# Reshaping a nanobody's contact surface on a DUF6631 family protein

The surface at stake here is a mostly greasy patch built from helices, edged by a flexible N-terminal segment and dotted with a few charged and polar side chains. It belongs to a DUF6631 family protein from Enterobacteriaceae, and the binder covering it is a nanobody. Every structure and outcome below was computed, not measured: the effects are plausible predictions from a structural model, and none has been verified.

Target sequence: MMAEKNDDLTALISERDITINGESIVIHEYNFRDTLKYHREILCIVNKLTDVLMDKSEISTDEIKSIIADHYDIVVTLVAGSVNKSVEWVNGINGQDAVDLFDWWWVVNSPFFITAVKRQEIYRDIRRKKAADKKGQMPD

Starting nanobody: EVQLVESGGGVVQPGGSLRLSCVASRINLALHDFAWYRQTPGNQRDWLATIFWFGYKYYADSVKGRFTVSRDNAKNTVYLQMNSLRPEDTALYYCRDFTFGYWGQGTLVTVSS

Residues are numbered sequentially along each chain, not by an antibody scheme. In the starting model, the binder's Leu31 packed on the target's Ile64, Trp106 and Ile114, while Phe52 and Phe54 both lay against Trp104 and Val107. Trp53 reached Thr61, Lys65, Trp106 and Asp103. From the third loop, Phe98 touched Thr10 and Ala11, and Phe100 met Pro111 and Ile114. Each trial below was compared with the best design so far, the parent sequence.

## Trial 1: leucine in place of Phe54

This single substitution in the second loop came out ahead in the prediction, so Leu54 was carried forward. Phe54 had packed on the target's Asp103, Trp104 and Val107. Leu54 settled instead against Ile64, Lys65 and Ile68, and the whole pose shifted with it. Binder residue Phe52 picked up Asp103, while Trp53 gave up its contacts with Thr61. The smaller, flexible leucine probably suits the greasy side chains of Ile64 and Ile68, though the shift in pose makes the gain hard to pin on one contact.

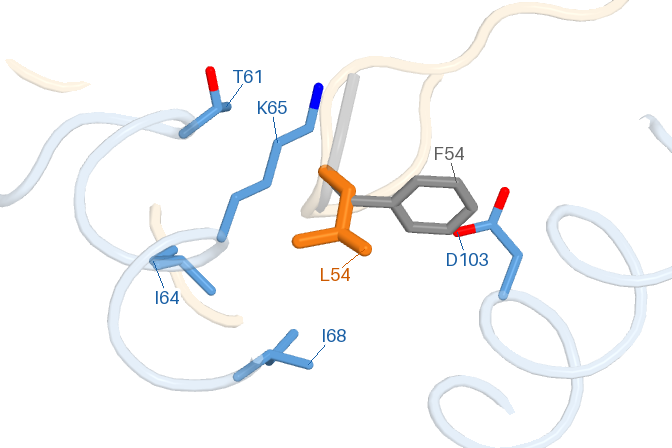
Leucine in place of Phe54, with the old side chain in gray, the new one in orange and target residues Thr61, Ile64, Lys65, Ile68 and Asp103 in blue. Each close-up shows one of several predicted models, with close polar atoms joined by dashes; some don't hold up in repeat predictions, and the text doesn't count them.

## Trial 2: leucine in place of Phe52 and valine in place of Phe98

This pair scored below the parent sequence, and neither substitution was kept. Phe52, in the second loop, had packed on the target's Asp103, Trp104 and Val107; Leu52 held only Asp103. Phe98, in the third loop, had touched Ile13, Trp104 and Val107, whereas Val98 reached only Leu9. The binder's Tyr58 also lost its hydrogen bonds to Gln96 and Asp100. Trading two aromatic rings for smaller side chains likely cost contact area beside Trp104, but the trial cannot say which change mattered more.

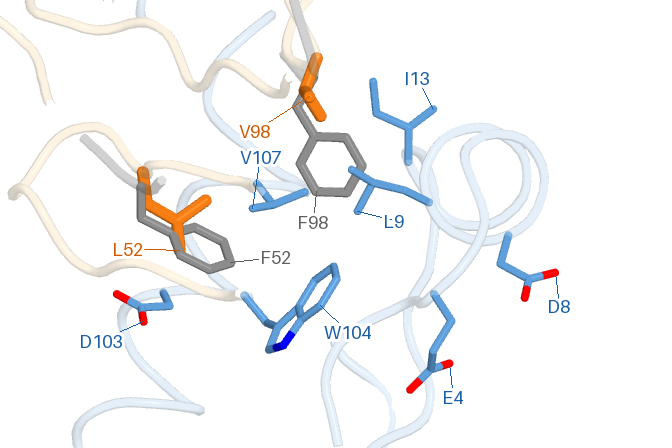
Valine in place of Phe98 and leucine in place of Phe52, near target residues Glu4, Asp8, Leu9, Ile13, Asp103, Trp104 and Val107.

## Trial 3: methionine in place of Trp53 and arginine in place of Tyr56

Together, these second-loop substitutions are expected to enhance affinity, and both were carried forward. Trp53 had packed on the target's Ile64, Ile68 and Trp106; Met53 kept Ile64 and Trp106 and added Phe102. Tyr56 had rested on Lys65 and Val99. Arg56 packed on Gln96 and Val99 and formed salt bridges with Asp100 and Asp103. A positive charge facing two acidic residues is a sensible match, although the benefit cannot be divided between the two changes.

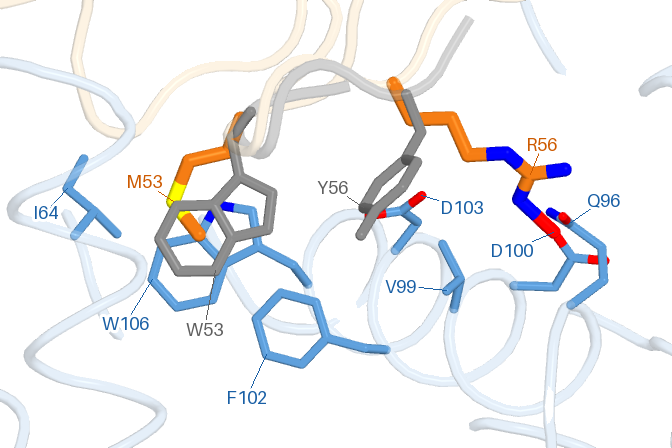
Methionine in place of Trp53 and arginine in place of Tyr56, with target residues Ile64, Gln96, Val99, Asp100, Phe102, Asp103 and Trp106.

## Trial 4: histidine in place of Asn28 and proline in place of Asp33

With both first-loop substitutions made, predicted affinity was higher, and the pair joined the parent sequence. Asn28 had made only glancing contact with the target's Leu53 and Ile59, while His28 packed on Leu53 and Glu121 and hydrogen-bonded to Glu121. Asp33 had sat near Trp106, Val107 and Ser110 without much contact; Pro33 packed on the first two. Removing a negative charge from beside greasy side chains may have helped, but the histidine's new contacts could account for the gain as well.

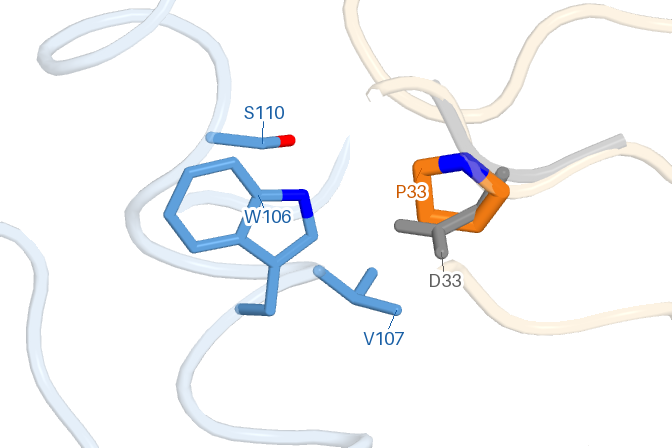
Proline in place of Asp33, beside target residues Trp106, Val107 and Ser110.

## Trial 5: serine in place of Pro33 and glutamate in place of Leu54

This pair fell far below the parent sequence in the prediction, and both changes were dropped. Pro33 had packed on the target's Trp106 and Val107, but Ser33 only grazed Val107. Leu54 had nestled among Ile64, Lys65, Ile68 and Phe102. Glu54 kept Lys65 and Phe102, with a hydrogen bond from its backbone to Lys65, yet it brought a negative charge close to Asp103. That repulsion, along with the lost greasy contact, is a likely reason for the drop, though the serine may have contributed.

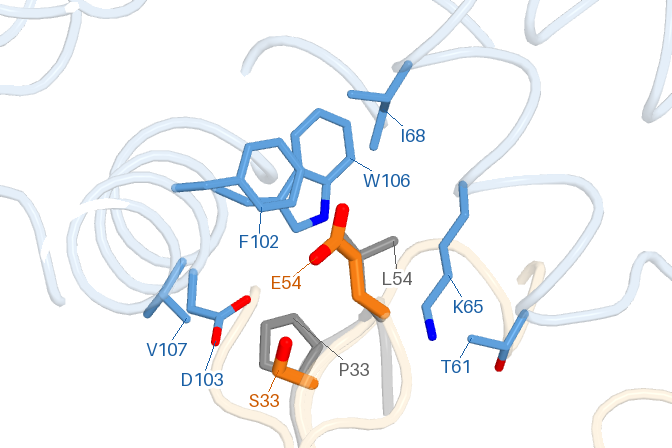
Glutamate in place of Leu54 and serine in place of Pro33, around target residues Thr61, Lys65, Ile68, Phe102, Asp103, Trp106 and Val107.

## Trial 6: phenylalanine in place of Met53

Tested alone, this substitution is expected to reduce affinity, so Met53 stayed. Methionine had packed on the target's Ile64, Phe102 and Trp106. Phe53 held on to Ile64 and Trp106 but exchanged Phe102 for Asp103. Next to it, the binder's Leu54 lost its packing on Ile64, Ile68 and Phe102. The rigid ring seems to have fitted less well than the flexible methionine, at its neighbor's expense.

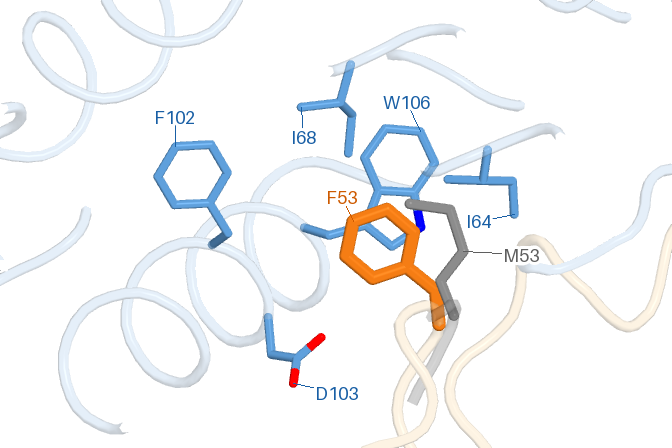
Phenylalanine in place of Met53, with target residues Ile64, Ile68, Phe102, Asp103 and Trp106.

## Trial 7: isoleucine in place of Leu31 and serine in place of Thr99

The prediction put this pair level with the parent sequence, which was left unchanged. In the first loop, Leu31 had packed on the target's Leu49, Ile64 and Ile114; Ile31 packed on Leu53 and Ile114. The hydrogen bond from this position's backbone to Trp106 survived. In the third loop, Thr99 had packed on Ser110, Pro111 and Ile114 and hydrogen-bonded to Ser110, and Ser99 kept only the hydrogen bond. Both swaps were conservative, which fits the small net effect.

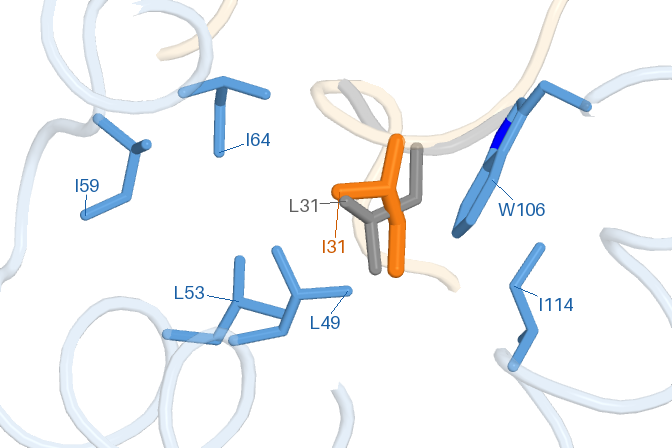
Isoleucine in place of Leu31, near target residues Leu49, Leu53, Ile59, Ile64, Trp106 and Ile114.

## Trial 8: leucine in place of Phe52 and phenylalanine in place of Leu54

This second-loop exchange scored far below the parent sequence and was not adopted. On contacts alone, the size of the drop is puzzling. Leu52 still packed on the target's Asp103, Trp104 and Val107, as Phe52 had. Phe54 kept all of Leu54's partners, namely Ile64, Lys65, Ile68 and Phe102, and added Asp103. Some neighbors did loosen: the binder's His28 lost its packing on Glu121, Pro33 on Trp106, and Met53 on Phe102. Perhaps the two swapped sizes disturbed the surrounding fit, but the contacts do not settle it.

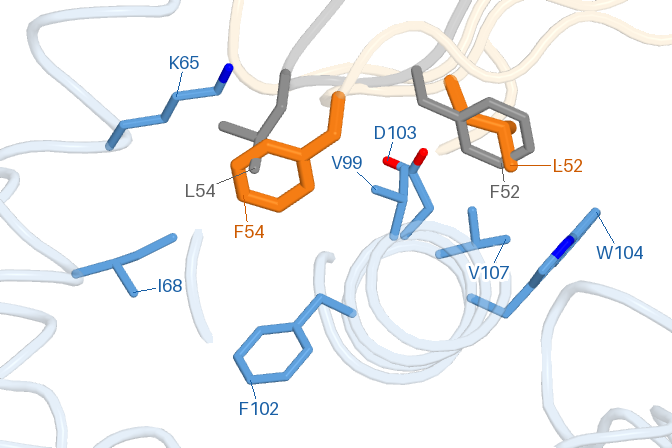
Phenylalanine in place of Leu54 and leucine in place of Phe52, among target residues Lys65, Ile68, Val99, Phe102, Asp103, Trp104 and Val107.

## Trial 9: tryptophan in place of Tyr58 and methionine in place of Phe100

Predicted affinity was lower with this pair, and the parent sequence stood. Tyr58, in the second loop, had hydrogen-bonded to the target's Gln96 and Asp100; Trp58 packed on Trp104 instead. In the third loop, Phe100 had packed on Pro111 and Ile114, while Met100 made only slight contact with Thr115. Losing the aromatic ring's packing at position 100 is a plausible cause, but the tryptophan was never tested separately.

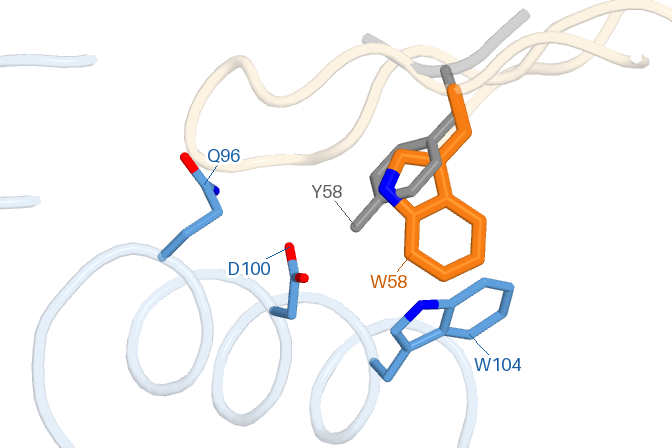
Tryptophan in place of Tyr58, with target residues Gln96, Asp100 and Trp104.

## Trial 10: arginine in place of His28 and phenylalanine in place of Gly101

The double substitution came out behind in the prediction, so neither change was retained. His28 had packed on the target's Leu53 and Glu121 and hydrogen-bonded to Glu121. Arg28 kept Leu53, adding a hydrogen bond to its backbone, but lost Glu121 despite carrying the opposite charge. Gly101, in the third loop, had made no steady contact, and Phe101 packed on Leu12. The binder's Arg71 also lost a hydrogen bond to Thr61. Losing the Glu121 contact may have hurt, though the bulky Phe101 is an equally open suspect.

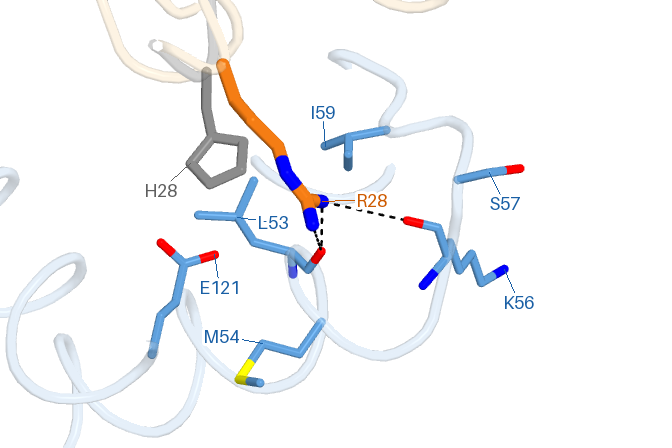
Arginine in place of His28, near target residues Leu53, Met54, Lys56, Ser57, Ile59 and Glu121.

## Trial 11: valine in place of Ala30 and leucine in place of Phe98

This pair scored above the parent sequence, and both substitutions were carried forward. Ala30, in the first loop, had packed on the target's Ile59; the larger Val30 reached Ile64 as well. Phe98 had packed on Leu9, whereas Leu98 made only faint contact with Val107. Extra greasy contact from valine is the more visible gain, but the two changes were not separated.

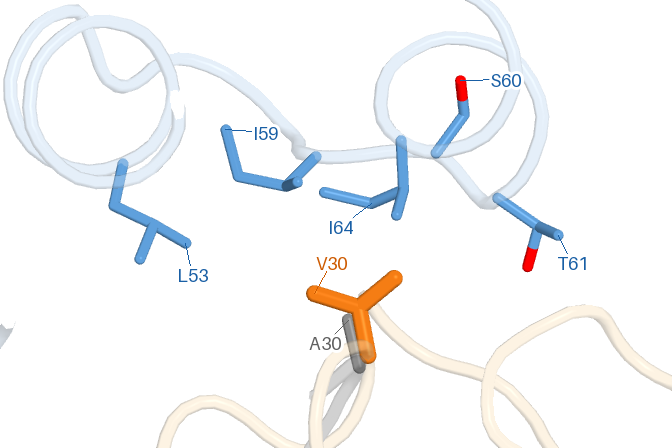
Valine in place of Ala30, with target residues Leu53, Ile59, Ser60, Thr61 and Ile64.

## Trial 12: asparagine in place of Leu54 and glutamine in place of Leu98

Predicted affinity was much lower for this pair, and both leucines remained. Leu54 had packed on the target's Ile64, Lys65 and Phe102. Asn54 gave up all three for a hydrogen bond to Asp103. Leu98 had barely met Val107, and Gln98 gained a hydrogen bond to the backbone of Leu9. A polar side chain at position 54 probably could not repay the lost greasy packing, though glutamine's share is unknown.

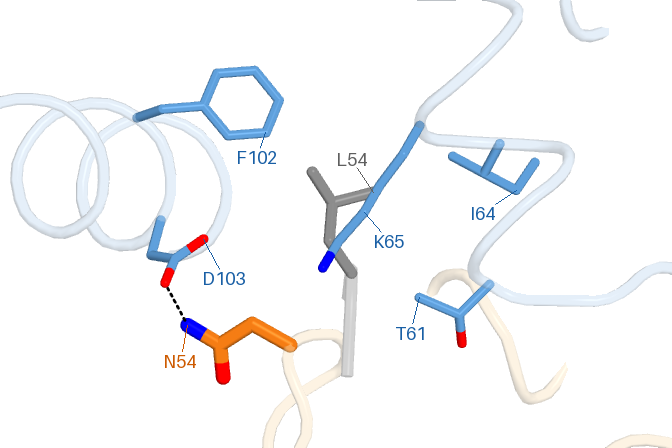
Asparagine in place of Leu54, around target residues Thr61, Ile64, Lys65, Phe102 and Asp103.

## Trial 13: leucine in place of Tyr58 and valine in place of Leu98

These substitutions left the prediction essentially unchanged, and the parent sequence was kept. Tyr58 lost its hydrogen bonds to the target's Gln96 and Asp100, with Leu58 only brushing Trp104. Val98, like Leu98 before it, made weak contact, here with Ile13 and Val107. The binder's Arg96 gained a hydrogen bond to the backbone of Leu9, which may have offset part of the loss.

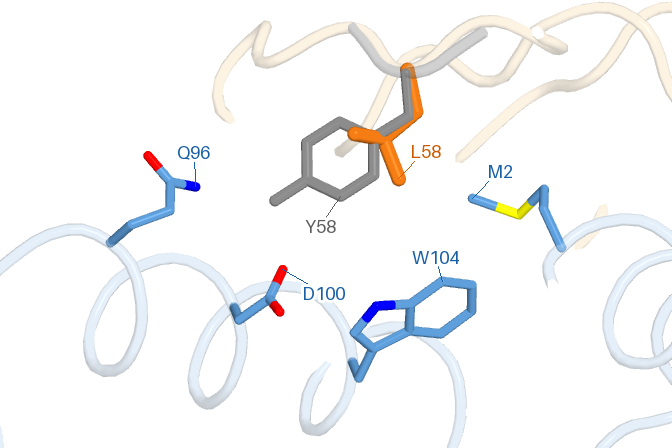
Leucine in place of Tyr58, near target residues Met2, Gln96, Asp100 and Trp104.

## Trial 14: tyrosine in place of His32 and glutamine in place of Tyr58

Again, the prediction showed no real difference, and neither change was adopted. Tyr32 packed on the target's Ile114 just as His32 had, one aromatic ring standing in for another. Gln58 lost the hydrogen bonds to Gln96 and Asp100 and only skimmed Asp100 and Trp104. Those bonds appear to add little to the predicted affinity.

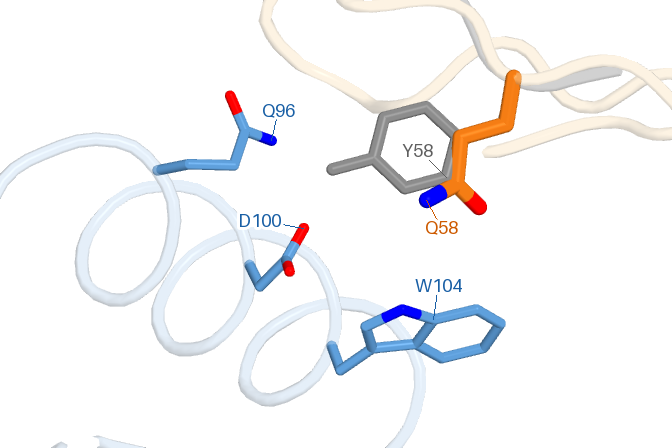
Glutamine in place of Tyr58, with target residues Gln96, Asp100 and Trp104.

## Trial 15: arginine in place of Met53 and isoleucine in place of Arg96

This pair scored far below the parent sequence and was rejected. Met53 had packed on the target's Ile64, Phe102 and Trp106, and Arg96, in the third loop, had hydrogen-bonded to the backbone of Asp8. The model could not place the altered binder reliably, so its new contacts cannot be read. A charged side chain among those greasy residues is a likely problem, but the loss of Arg96 may also matter.

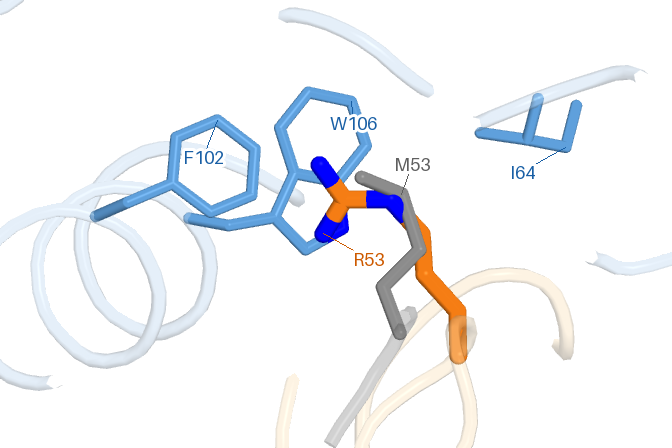
Arginine in place of Met53, laid onto the earlier pose beside target residues Ile64, Phe102 and Trp106.

## Trial 16: asparagine in place of both Arg56 and Tyr58

This double substitution was predicted to perform about as well as the parent sequence, which was not changed. By this stage Arg56 was modelled with a hydrogen bond to the target's Gln96 and packing on Val99, no longer with salt bridges. Asn56 turned to Asp103, packing on it and hydrogen-bonding to it. Asn58 made no steady contact, where Tyr58 had bonded to Gln96 and Asp100. The new polar contact with Asp103 may have balanced what was lost.

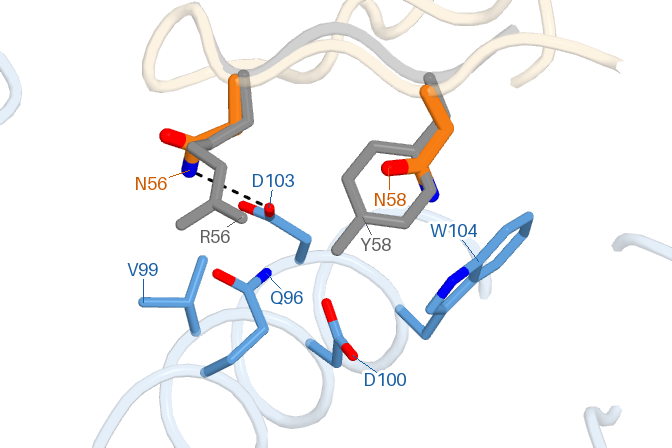
Asparagine in place of Arg56 and Tyr58, among target residues Gln96, Val99, Asp100, Asp103 and Trp104.

## What this target wants from a binder

The best design was the one reached in Trial 11. It carries His28, Val30, Pro33, Met53, Leu54, Arg56 and Leu98, and its predicted affinity is far higher than that of the starting nanobody.

Final nanobody: EVQLVESGGGVVQPGGSLRLSCVASRIHLVLHPFAWYRQTPGNQRDWLATIFMLGRKYYADSVKGRFTVSRDNAKNTVYLQMNSLRPEDTALYYCRDLTFGYWGQGTLVTVSS

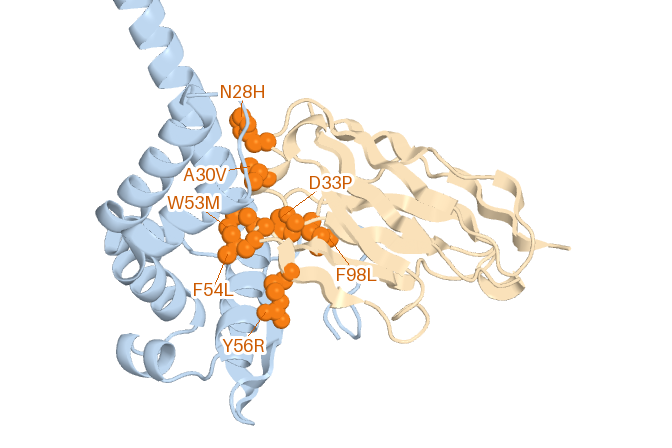
The whole final complex, with the target in pale blue, the binder in pale orange and the side chains that differ from the start as orange spheres.

The predictions favor a greasy, well-fitted center. Position 54 gives the clearest lesson: leucine beat phenylalanine in a direct test, and glutamate and asparagine each appeared in pairs that fell far behind. Position 53 favors flexible methionine among Ile64, Phe102 and Trp106; phenylalanine alone was worse, and arginine came with a large drop in a pair. Phenylalanine looks preferable at positions 52 and 100, and proline at 33, though their replacements were tested only alongside other changes.

Around the edge, the predictions favor histidine at 28, near Glu121, and valine at 30, against Ile59 and Ile64, again with credit shared. Other positions look forgiving. Leucine or isoleucine seems to serve at 31, and histidine or tyrosine at 32. Position 58 tolerated leucine, glutamine and asparagine in pairs, so its hydrogen bonds seem dispensable. Arginine at 56 arrived with a gain, but asparagine later did about as well in a pair. Position 98 makes little contact, and leucine or valine appears adequate there.

What the predictions advise against is placing polar or charged side chains in the greasy center, above all a negative charge near the target's Asp103, and assuming that a larger ring will always fill the space better.